# Shaping a minibinder for phosphoribosylglycinamide formyltransferase 1

The target is phosphoribosylglycinamide formyltransferase 1 from Aspergillus, an enzyme of purine biosynthesis; the sequence shown may be just one domain. Its site combines a helix face, largely hydrophobic strands and neighbouring loops.

Target sequence: MDAPIRLTVLISGNGSNLQTVIDQTAAGELSVNIVRVLSNRKDAFGLERARRADIPIHYHNLVRYKKQHPATPEGIQAAREEYDAELARLVLADSPEMVACLGFMHVLSPRFLEPLERAKVKIINLHPALPGAFNGAVCSLSSPCCILPDYVY

Starting binder, 67 residues: SKMSLEERLFEAKVEIVYILVKKEMEKKGRDFITYRELKKILKKYNIEFSSEQFAIAAIKVLMRLYQ

Co-folded model of the target and the binder:
Amino acid sequence: MDAPIRLTVLISGNGSNLQTVIDQTAAGELSVNIVRVLSNRKDAFGLERARRADIPIHYHNLVRYKKQHPATPEGIQAAREEYDAELARLVLADSPEMVACLGFMHVLSPRFLEPLERAKVKIINLHPALPGAFNGAVCSLSSPCCILPDYVY
Amino acid sequence: SKMSLEERLFEAKVEIVYILVKKEMEKKGRDFITYRELKKILKKYNIEFSSEQFAIAAIKVLMRLYQ
């Protein structure tokens, strides 16, 4: 009998898609083990959904990184890159096989994606983290909104 | 559990999407598909999912690609 796929979920908000994954897993309809839910927002209700399901959670705070850099476009970019590098380390520490971005509104950079690619961790991103793309659960059609290494997503 | 007709239809749609995505990746000579390309495939073949169904379908397609 094969073990369930180890899944990490990234969220920013309500987590209704996360709840569907939790419910389908409990019903035996989806063979995953949600090993952690991470959020870029402390107030994301999806963190409470994970807590109620006894799934470990983590809030990864961007504000700390921004304070360490000038409030310029270049400083903001550097802060985001450091944020992404640490996010990758946090995610990989759980040895996931797959990462699902379910309503994750932060645009992920190569500082996050390259470590996952090297570790052969599959990623699906159902939401572009672009300001104009938050109209429900869809990516913006005006630009590539997902980086999907090796895998459908 | 035993699958209802609705669940069987959902799983059939997942299977079709898996085949179409795999074909598209092979056609383009790469090992990924973008969200925009996936949505285009769904529209072209008139395959509809609710938002919650789509998340599950996407995960299942990815799991199938690893087999």
């Amino acid at each position: 009998m094969d073990a369930p796929i180890r899944l990490t979920v990234l969220i920013s908000g309500n987590g209704s898609n996360l709840q569907t994954v939790i419910d389908q897993t409990a019903a035996g309809e989806l063979s995953v083990n949600i090993v952690r839910v991470l959020s870029n927002r402390k107030d994301a209700f999806g963190l409470e959904r994970a807590r109620r399901a006894d799934i470990p959670i983590h809030y990864h705070n961007l504000v700390r990184y921004k304070k360490q850099h000038p409030a310029t476009p270049e400083g903001i970019q550097a802060a985001r890159e450091e944020y992404d590098a640490e996010l990758a380390r946090l995610v990989l520490a759980d040895s996931p096989e797959m990462v699902a971005c379910l309503g994750f509104m932060h645009v992920l950079s190569p500082r996050f994606l390259e470590p996952l690619e090297r570790a052969k961790v599959k990623i699906i991103n159902l939401h572009p983290a672009l300001p104009g793309a938050f109209n429900g659960a869809v990516c913006s059609l005006s630009s590539p909104c997902c980086i999907l290494p090796d895998y459908v997503y | 559990s035993k699958m209802s007709l609705e669940e069987r239809l959902f799983e059939a749609k997942v299977e079709i999407v898996y085949i179409l995505v795999k074909k598209e990746m092979e056609k383009k000579g790469r090992d990924f598909i973008t969200y925009r390309e996936l949505k285009k495939i769904l529209k072209k073949y008139n395959i509809e999912f609710s938002s919650e169904q789509f998340a599950i379908a996407a995960i299942k397609v990815l799991m199938r690609l690893y087999q």

Every structure and binding effect here is computed, not measured. Substitutions always refer to the binder. Each mutant is built from, and compared with, the running best, which is initially the starting binder.

## The binder's loop, strand and third helix

Q: Is predicted binding stronger or weaker with V21A/D31K/R36F/L65I?

A: Far weaker. None of these positions has a steady contact in the starting binder, yet the mutant cannot be placed reliably on the target. The contacts do not explain this.

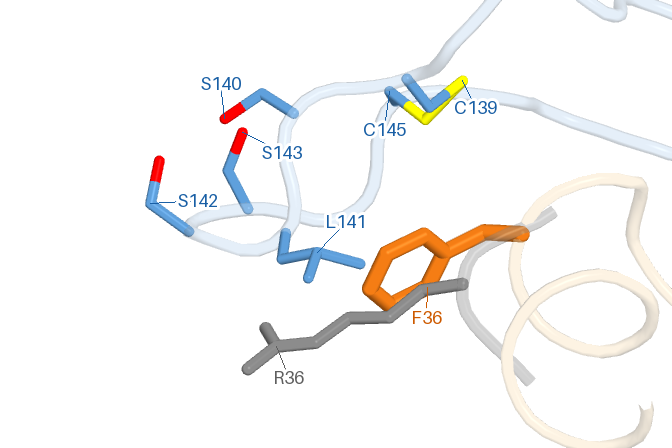
R36F, with the mutant overlaid on the earlier pose, near target C139–S143 and C145; in close-ups, old side chains are gray, new ones orange and target residues blue. In every panel, a dashed line is a polar contact in that particular model; the text goes by what most predictions agree on, which may be fewer bonds.

Q: Where is V21T/D31W/F54V/M63Q predicted to land relative to the running best?

A: Far below it, with no trustworthy pose. Binder F54 originally rests on target L126, and M63 on target I5, S31 and V32. Shrinking the first and making the second polar plausibly weakens both hydrophobic contacts.

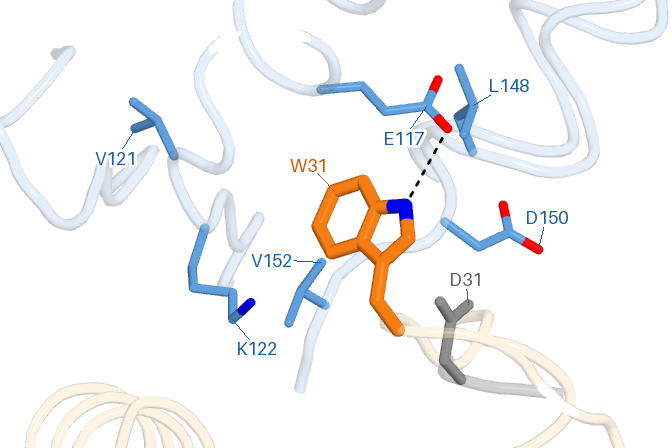
D31W with target E117, V121, K122, L148, D150 and V152.

Q: If the running best acquires S1V/D31Y/E52H/Y66K, which way is binding expected to move?

A: Downward, and the pose shifts. Binder H52 still touches target T20, while positions 1 and 31 remain unengaged. K66 only grazes target K122, where tyrosine packed, perhaps because the two positive charges repel.

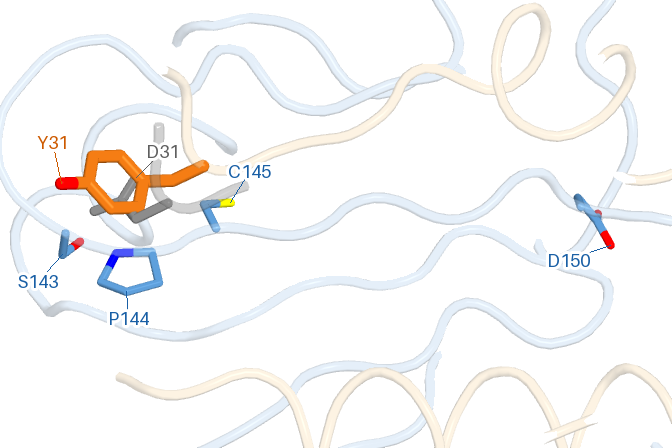
D31Y with target S143, P144, C145 and D150.

Q: How does modelled binding shift, if at all, with F32L/I33M/A58Y/Y66F?

A: Sharply downward, leaving the pose uncertain. Binder A58 originally sits against target I124 and L126, where tyrosine may not fit. F32L also removes an aromatic ring from beside target L148.

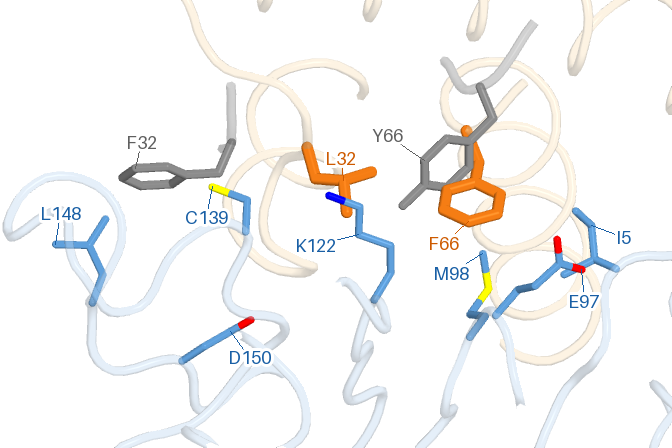
Y66F and F32L with target I5, E97, M98, K122, C139, L148 and D150.

Q: Weaker or stronger in prediction: the binder with D31S/E52S/A55T/L62V?

A: Stronger. Binder S31 hydrogen-bonds to the backbone of target S143, where aspartate had no steady partner. T55 adds a hydrogen bond to target N17 and reaches L102 and L126, as suits a side chain with both a hydroxyl and a methyl.

Binder V62 touches target M98, K122, I124 and I147, whereas leucine reached only M98. S52 stays against target T20. The credit cannot be divided, and all four substitutions enter the running best.

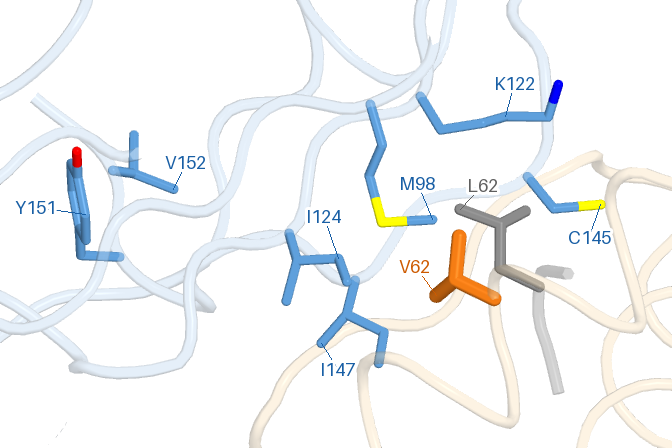
L62V with target M98, K122, I124, C145, I147, Y151 and V152.

Q: Is I16K/M25L/F32Y/Y66N predicted to be beneficial, detrimental or neutral?

A: Beneficial. Binder L25 meets target C145, a contact methionine lacked. Y32 keeps the ring against target C146 and L148 and adds V138, while N66 retains target K122 and adds P144. K16 has no steady partner. Broader packing around the target's C-terminal segment may explain the gain, and all four are carried forward.

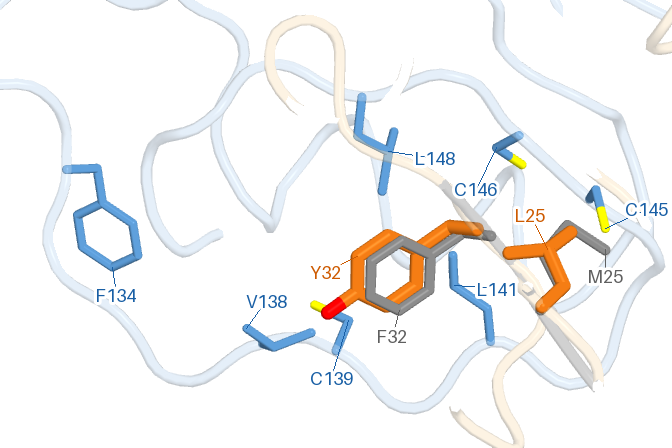
F32Y and M25L with target F134, V138, C139, L141, C145, C146 and L148.

## The target's C-terminal segment and helix face

Q: Pick the word for predicted binding with L5K/K16M/S31N/A58Q: stronger or weaker?

A: Weaker, by a wide margin. In the running best, binder S31 hydrogen-bonds to the backbone of target L141 and S143, and its own backbone pairs with target C145 and C146. Asparagine bonds to target S140 and S143 but loses that pairing. Q58 gives up alanine's contact with target L126. Both larger side chains may fit poorly.

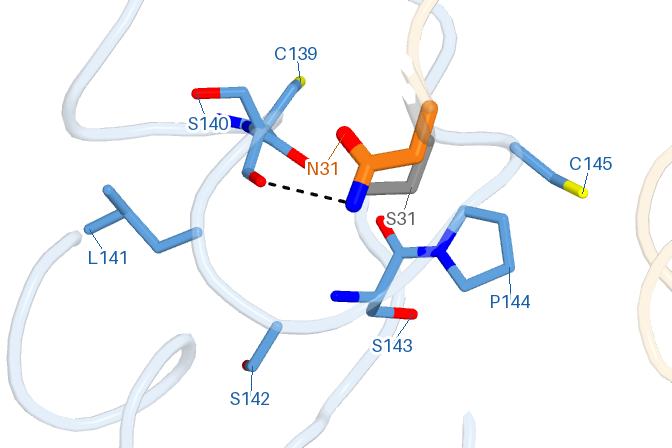
S31N with target C139–C145.

Q: Where do predictions place I56V/V62A/M63F/N66G against the running best?

A: Far below it. Of target T20, V21, Q24 and L30, binder V56 keeps only Q24. A62 retains just target I124, and G66 hardly reaches its partners. F63 trades target S31 and V32 for M98. Trimming the third helix probably leaves the site underfilled.

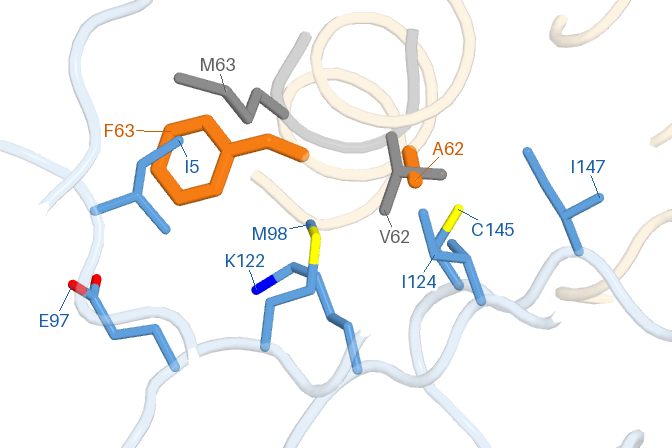
V62A and M63F with target I5, E97, M98, K122, I124, C145 and I147.

Q: Suppose the running best takes on L25F/R36K/I56P/L65I: which way would computed binding go?

A: Steeply downward. Binder P56 loses target V21 and L30, and proline, lacking a backbone NH, may distort the helix. F25 and I65 both leave target C145, which the leucines touched. K36 preserves arginine's contacts with target D150.

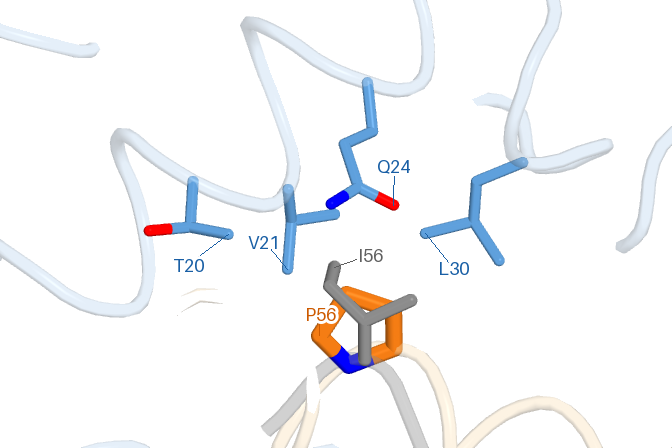
I56P with target T20, V21, Q24 and L30.

Q: Can you tell me how predicted binding changes with S52H/T55W/I56N/L65W?

A: It falls greatly, and the binder repositions. Binder W55 keeps threonine's packing partners but loses the hydrogen bond to target N17, and W65 moves from target C145 to P149. H52 bonds to target Q24 and N56 to the backbone of target E29, but these bonds apparently cannot replace isoleucine's broad packing and the other lost contacts.

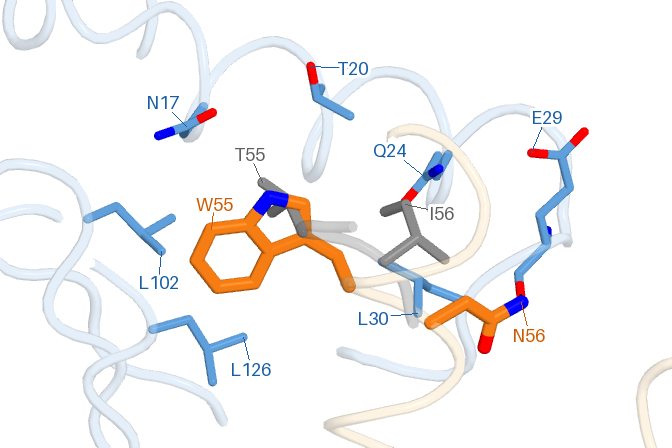
T55W and I56N with target N17, T20, Q24, E29, L30, L102 and L126.

Q: Is the binder with S31M/R36E/T55I/A58L expected to be weaker or stronger?

A: Weaker. Binder M31 leans on target S143 and P144 without serine's hydrogen bonds, and I55 has no hydroxyl for target N17. E36 loses a backbone hydrogen bond to target D150 and puts like charges together. L58 exchanges target L126 for I147. The new greasy contacts seem a poor trade for the polar ones.

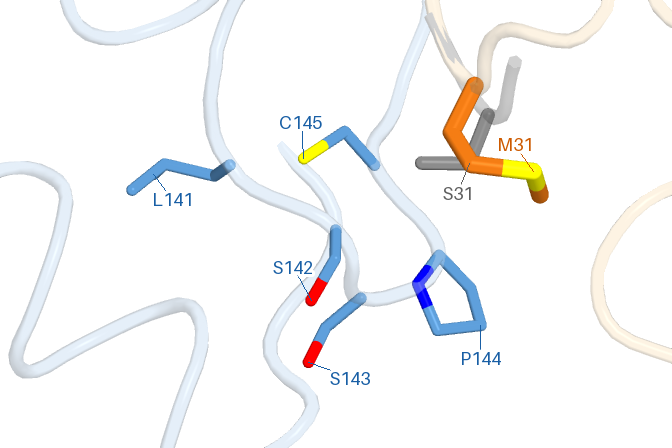
S31M with target L141–C145.

## The target's strands and adjoining loops

Q: Choose a predicted label for R36H/F54H/M63F/N66W: beneficial, detrimental or neutral.

A: Strongly detrimental. Binder H36 loses the backbone bond to target D150, and H54 scarcely meets target L126. F63 keeps only target I5, suggesting that flexible methionine follows this surface better than a rigid ring. W66 swaps target P144 for E97.

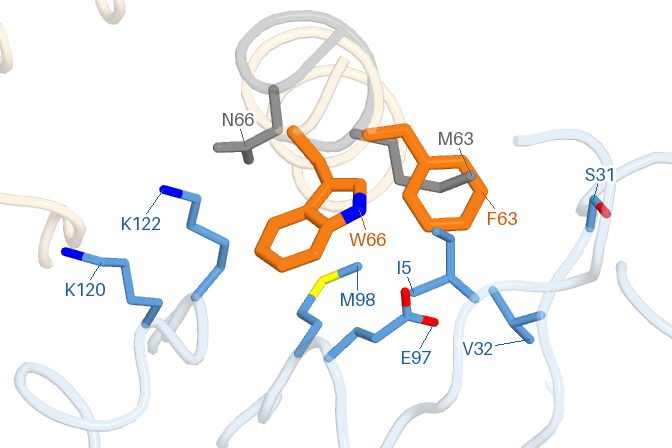
M63F and N66W with target I5, S31, V32, E97, M98, K120 and K122.

Q: Does Y32F/Y35R/E37D/L65E make modelled binding stronger or weaker?

A: Weaker. The contacts offer little explanation. Binder R35 keeps tyrosine's partners and adds a bond to the backbone of target L126, F32 trades target V138 for C139 and L141, and D37 stays unengaged. Placing charged R35 and E65 against largely nonpolar residues may carry a cost.

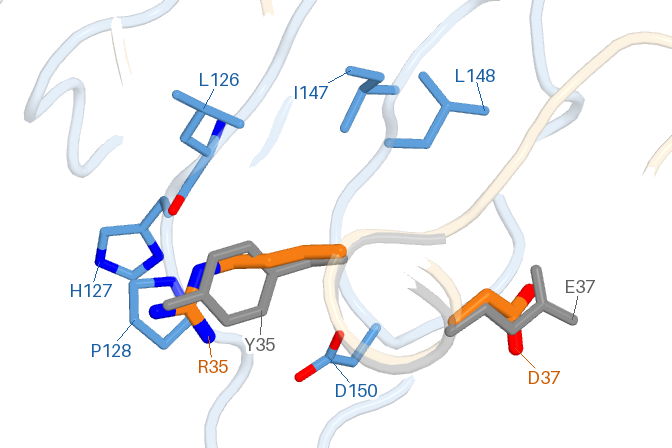
Y35R and E37D with target L126, H127, P128, I147, L148 and D150.

Q: Relative to the running best, where should S31V/Y35W/F54E/V62W land in prediction?

A: Far below it. Binder V31 loses serine's bonds to the target's loop, W35 leaves target P128, and E54 abandons target L126. W62 reaches further, to target L7, V99 and I123, while binder L25, S52 and T55 lose contacts. The large ring may be levering the helix out of place.

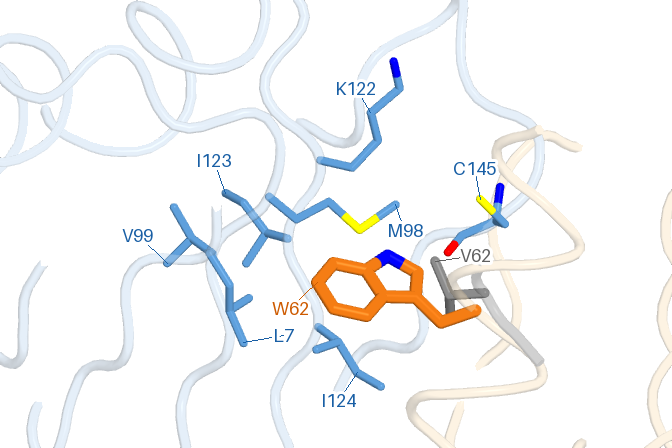
V62W with target L7, M98, V99, K122, I123, I124 and C145.

Q: If Y35K/L38V/T55L/K60H joins the running best, where is binding expected to head?

A: Far downward. Binder K35 bonds to the backbone of target L126 but lacks tyrosine's packing against L126 and P128. The shorter V38 loses target I147. L55 forfeits the hydrogen bond to target N17, and H60 the one to the backbone of target E29. These scattered losses probably add up.

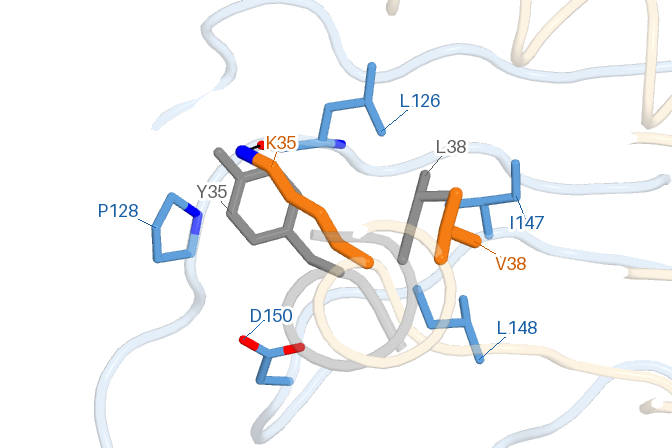
Y35K and L38V with target L126, P128, I147, L148 and D150.

## The binder's strand and neighbouring helices

Q: What shift in binding, if any, is computed for R36W/E37D/S51D/F54G?

A: A downward one. Binder D51 gains a hydrogen bond to target N17, which serine only brushed. However, W36 nearly loses target D150, and G54 has no side chain to cover target L126. These losses appear to outweigh the new bond.

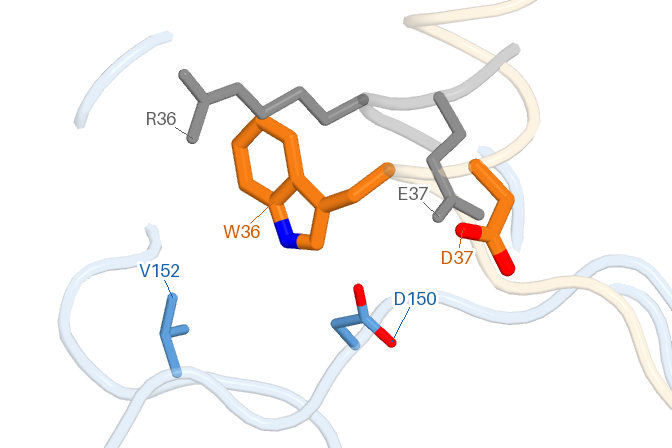
R36W and E37D with target D150 and V152.

Q: Weaker or stronger, as modelled: the binder with R36Q/E37M/L38F/L65M?

A: Weaker. Binder Q36, F38 and M65 keep target D150, I147 and C145 respectively, and M37 has no steady partner. Elsewhere, binder F54 loses target L126 and N66 loses target P144. Removing a positive charge beside target D150 might contribute, but the cause is unclear.

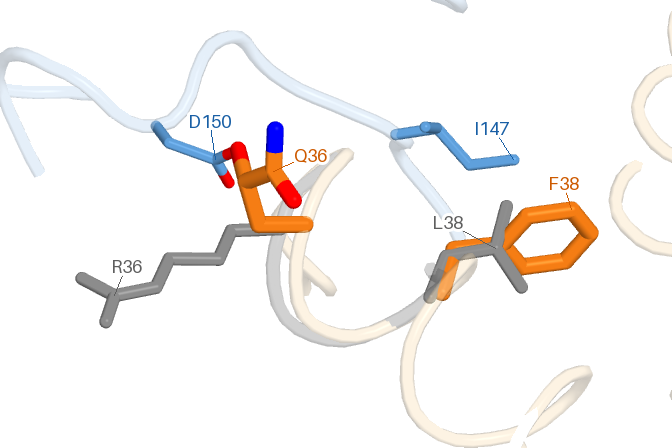
R36Q and L38F with target I147 and D150.

Q: Which label is predicted for Y32F/T34S/A58T/V62F: beneficial, detrimental or neutral?

A: Severely detrimental. Binder F32 leaves tyrosine's partners for target S140, and S34 loses threonine's bond to target D150. T58 still touches target L126, but F62 keeps only target I124. Since F32 held its main partners in an earlier mutant, crowding at 58 and 62 may be involved.

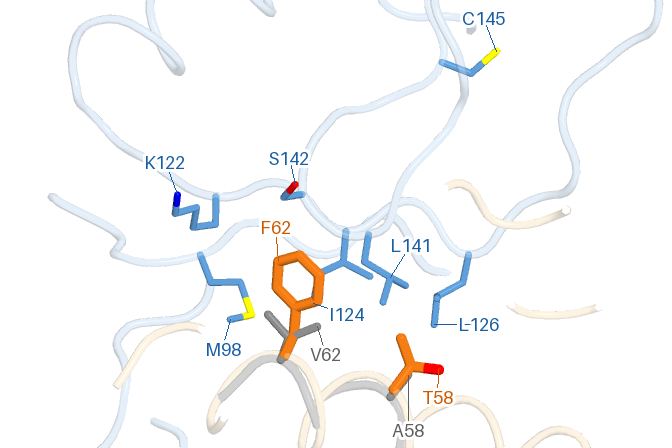
V62F and A58T with target M98, K122, I124, L126, L141, S142 and C145.

Q: Stronger or weaker: what is the prediction for Y32N/E37I/A58V/K60L?

A: Much weaker, with a displaced pose. Binder N32 touches target Y153 instead of V138, C146 and L148, and neighbouring S31 loses hydrogen bonds. V58 keeps target L126, while L60 cannot bond to the backbone of target E29. The missing ring may help unsettle the strand.

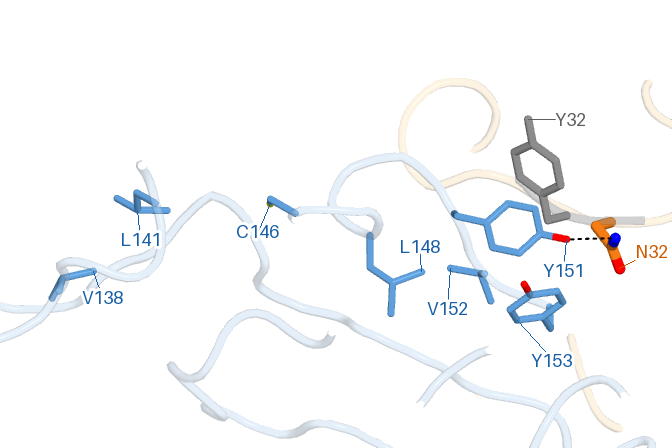
Y32N with target V138, L141, C146, L148 and Y151–Y153.

## What this target wants

The best design overall combines D31S/E52S/A55T/L62V with I16K/M25L/F32Y/Y66N. It has a confidently modelled interface and is predicted to bind far better than the starting binder.

Final binder: SKMSLEERLFEAKVEKVYILVKKELEKKGRSYITYRELKKILKKYNIEFSSSQFTIAAIKVVMRLNQ

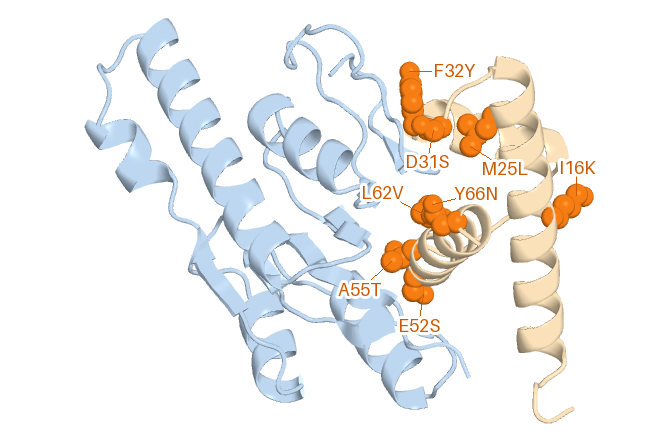
The whole final complex, with the target pale blue, the binder pale orange and side chains that differ from the start as orange spheres.

Substitutions always come in groups here, so preferences at single positions are inferences. The predictions favor a binder whose residues 31–35 pair through their backbone with target C145, C146 and L148. That stretch suits a small hydroxyl side chain at 31 and tyrosines at 32 and 35. Binder T34 and R36 engage target D150, and leucines at 25, 38 and 65 cover target C145 and I147.

Along the binder's third helix, the predictions favor phenylalanine at 54 against target L126, threonine at 55 for target N17, and hydrophobic I56, I59 and M63. They also favor small alanine at 58, compact valine at 62 and lysine at 60 to reach the backbone of target E29.

They disfavor enlarging binder positions 31, 58 or 62, trimming 54, 56 or 62, and putting proline in the helix. Charge at 35, a rigid ring at 63 and purely greasy replacements at 55 or 60 are also best avoided.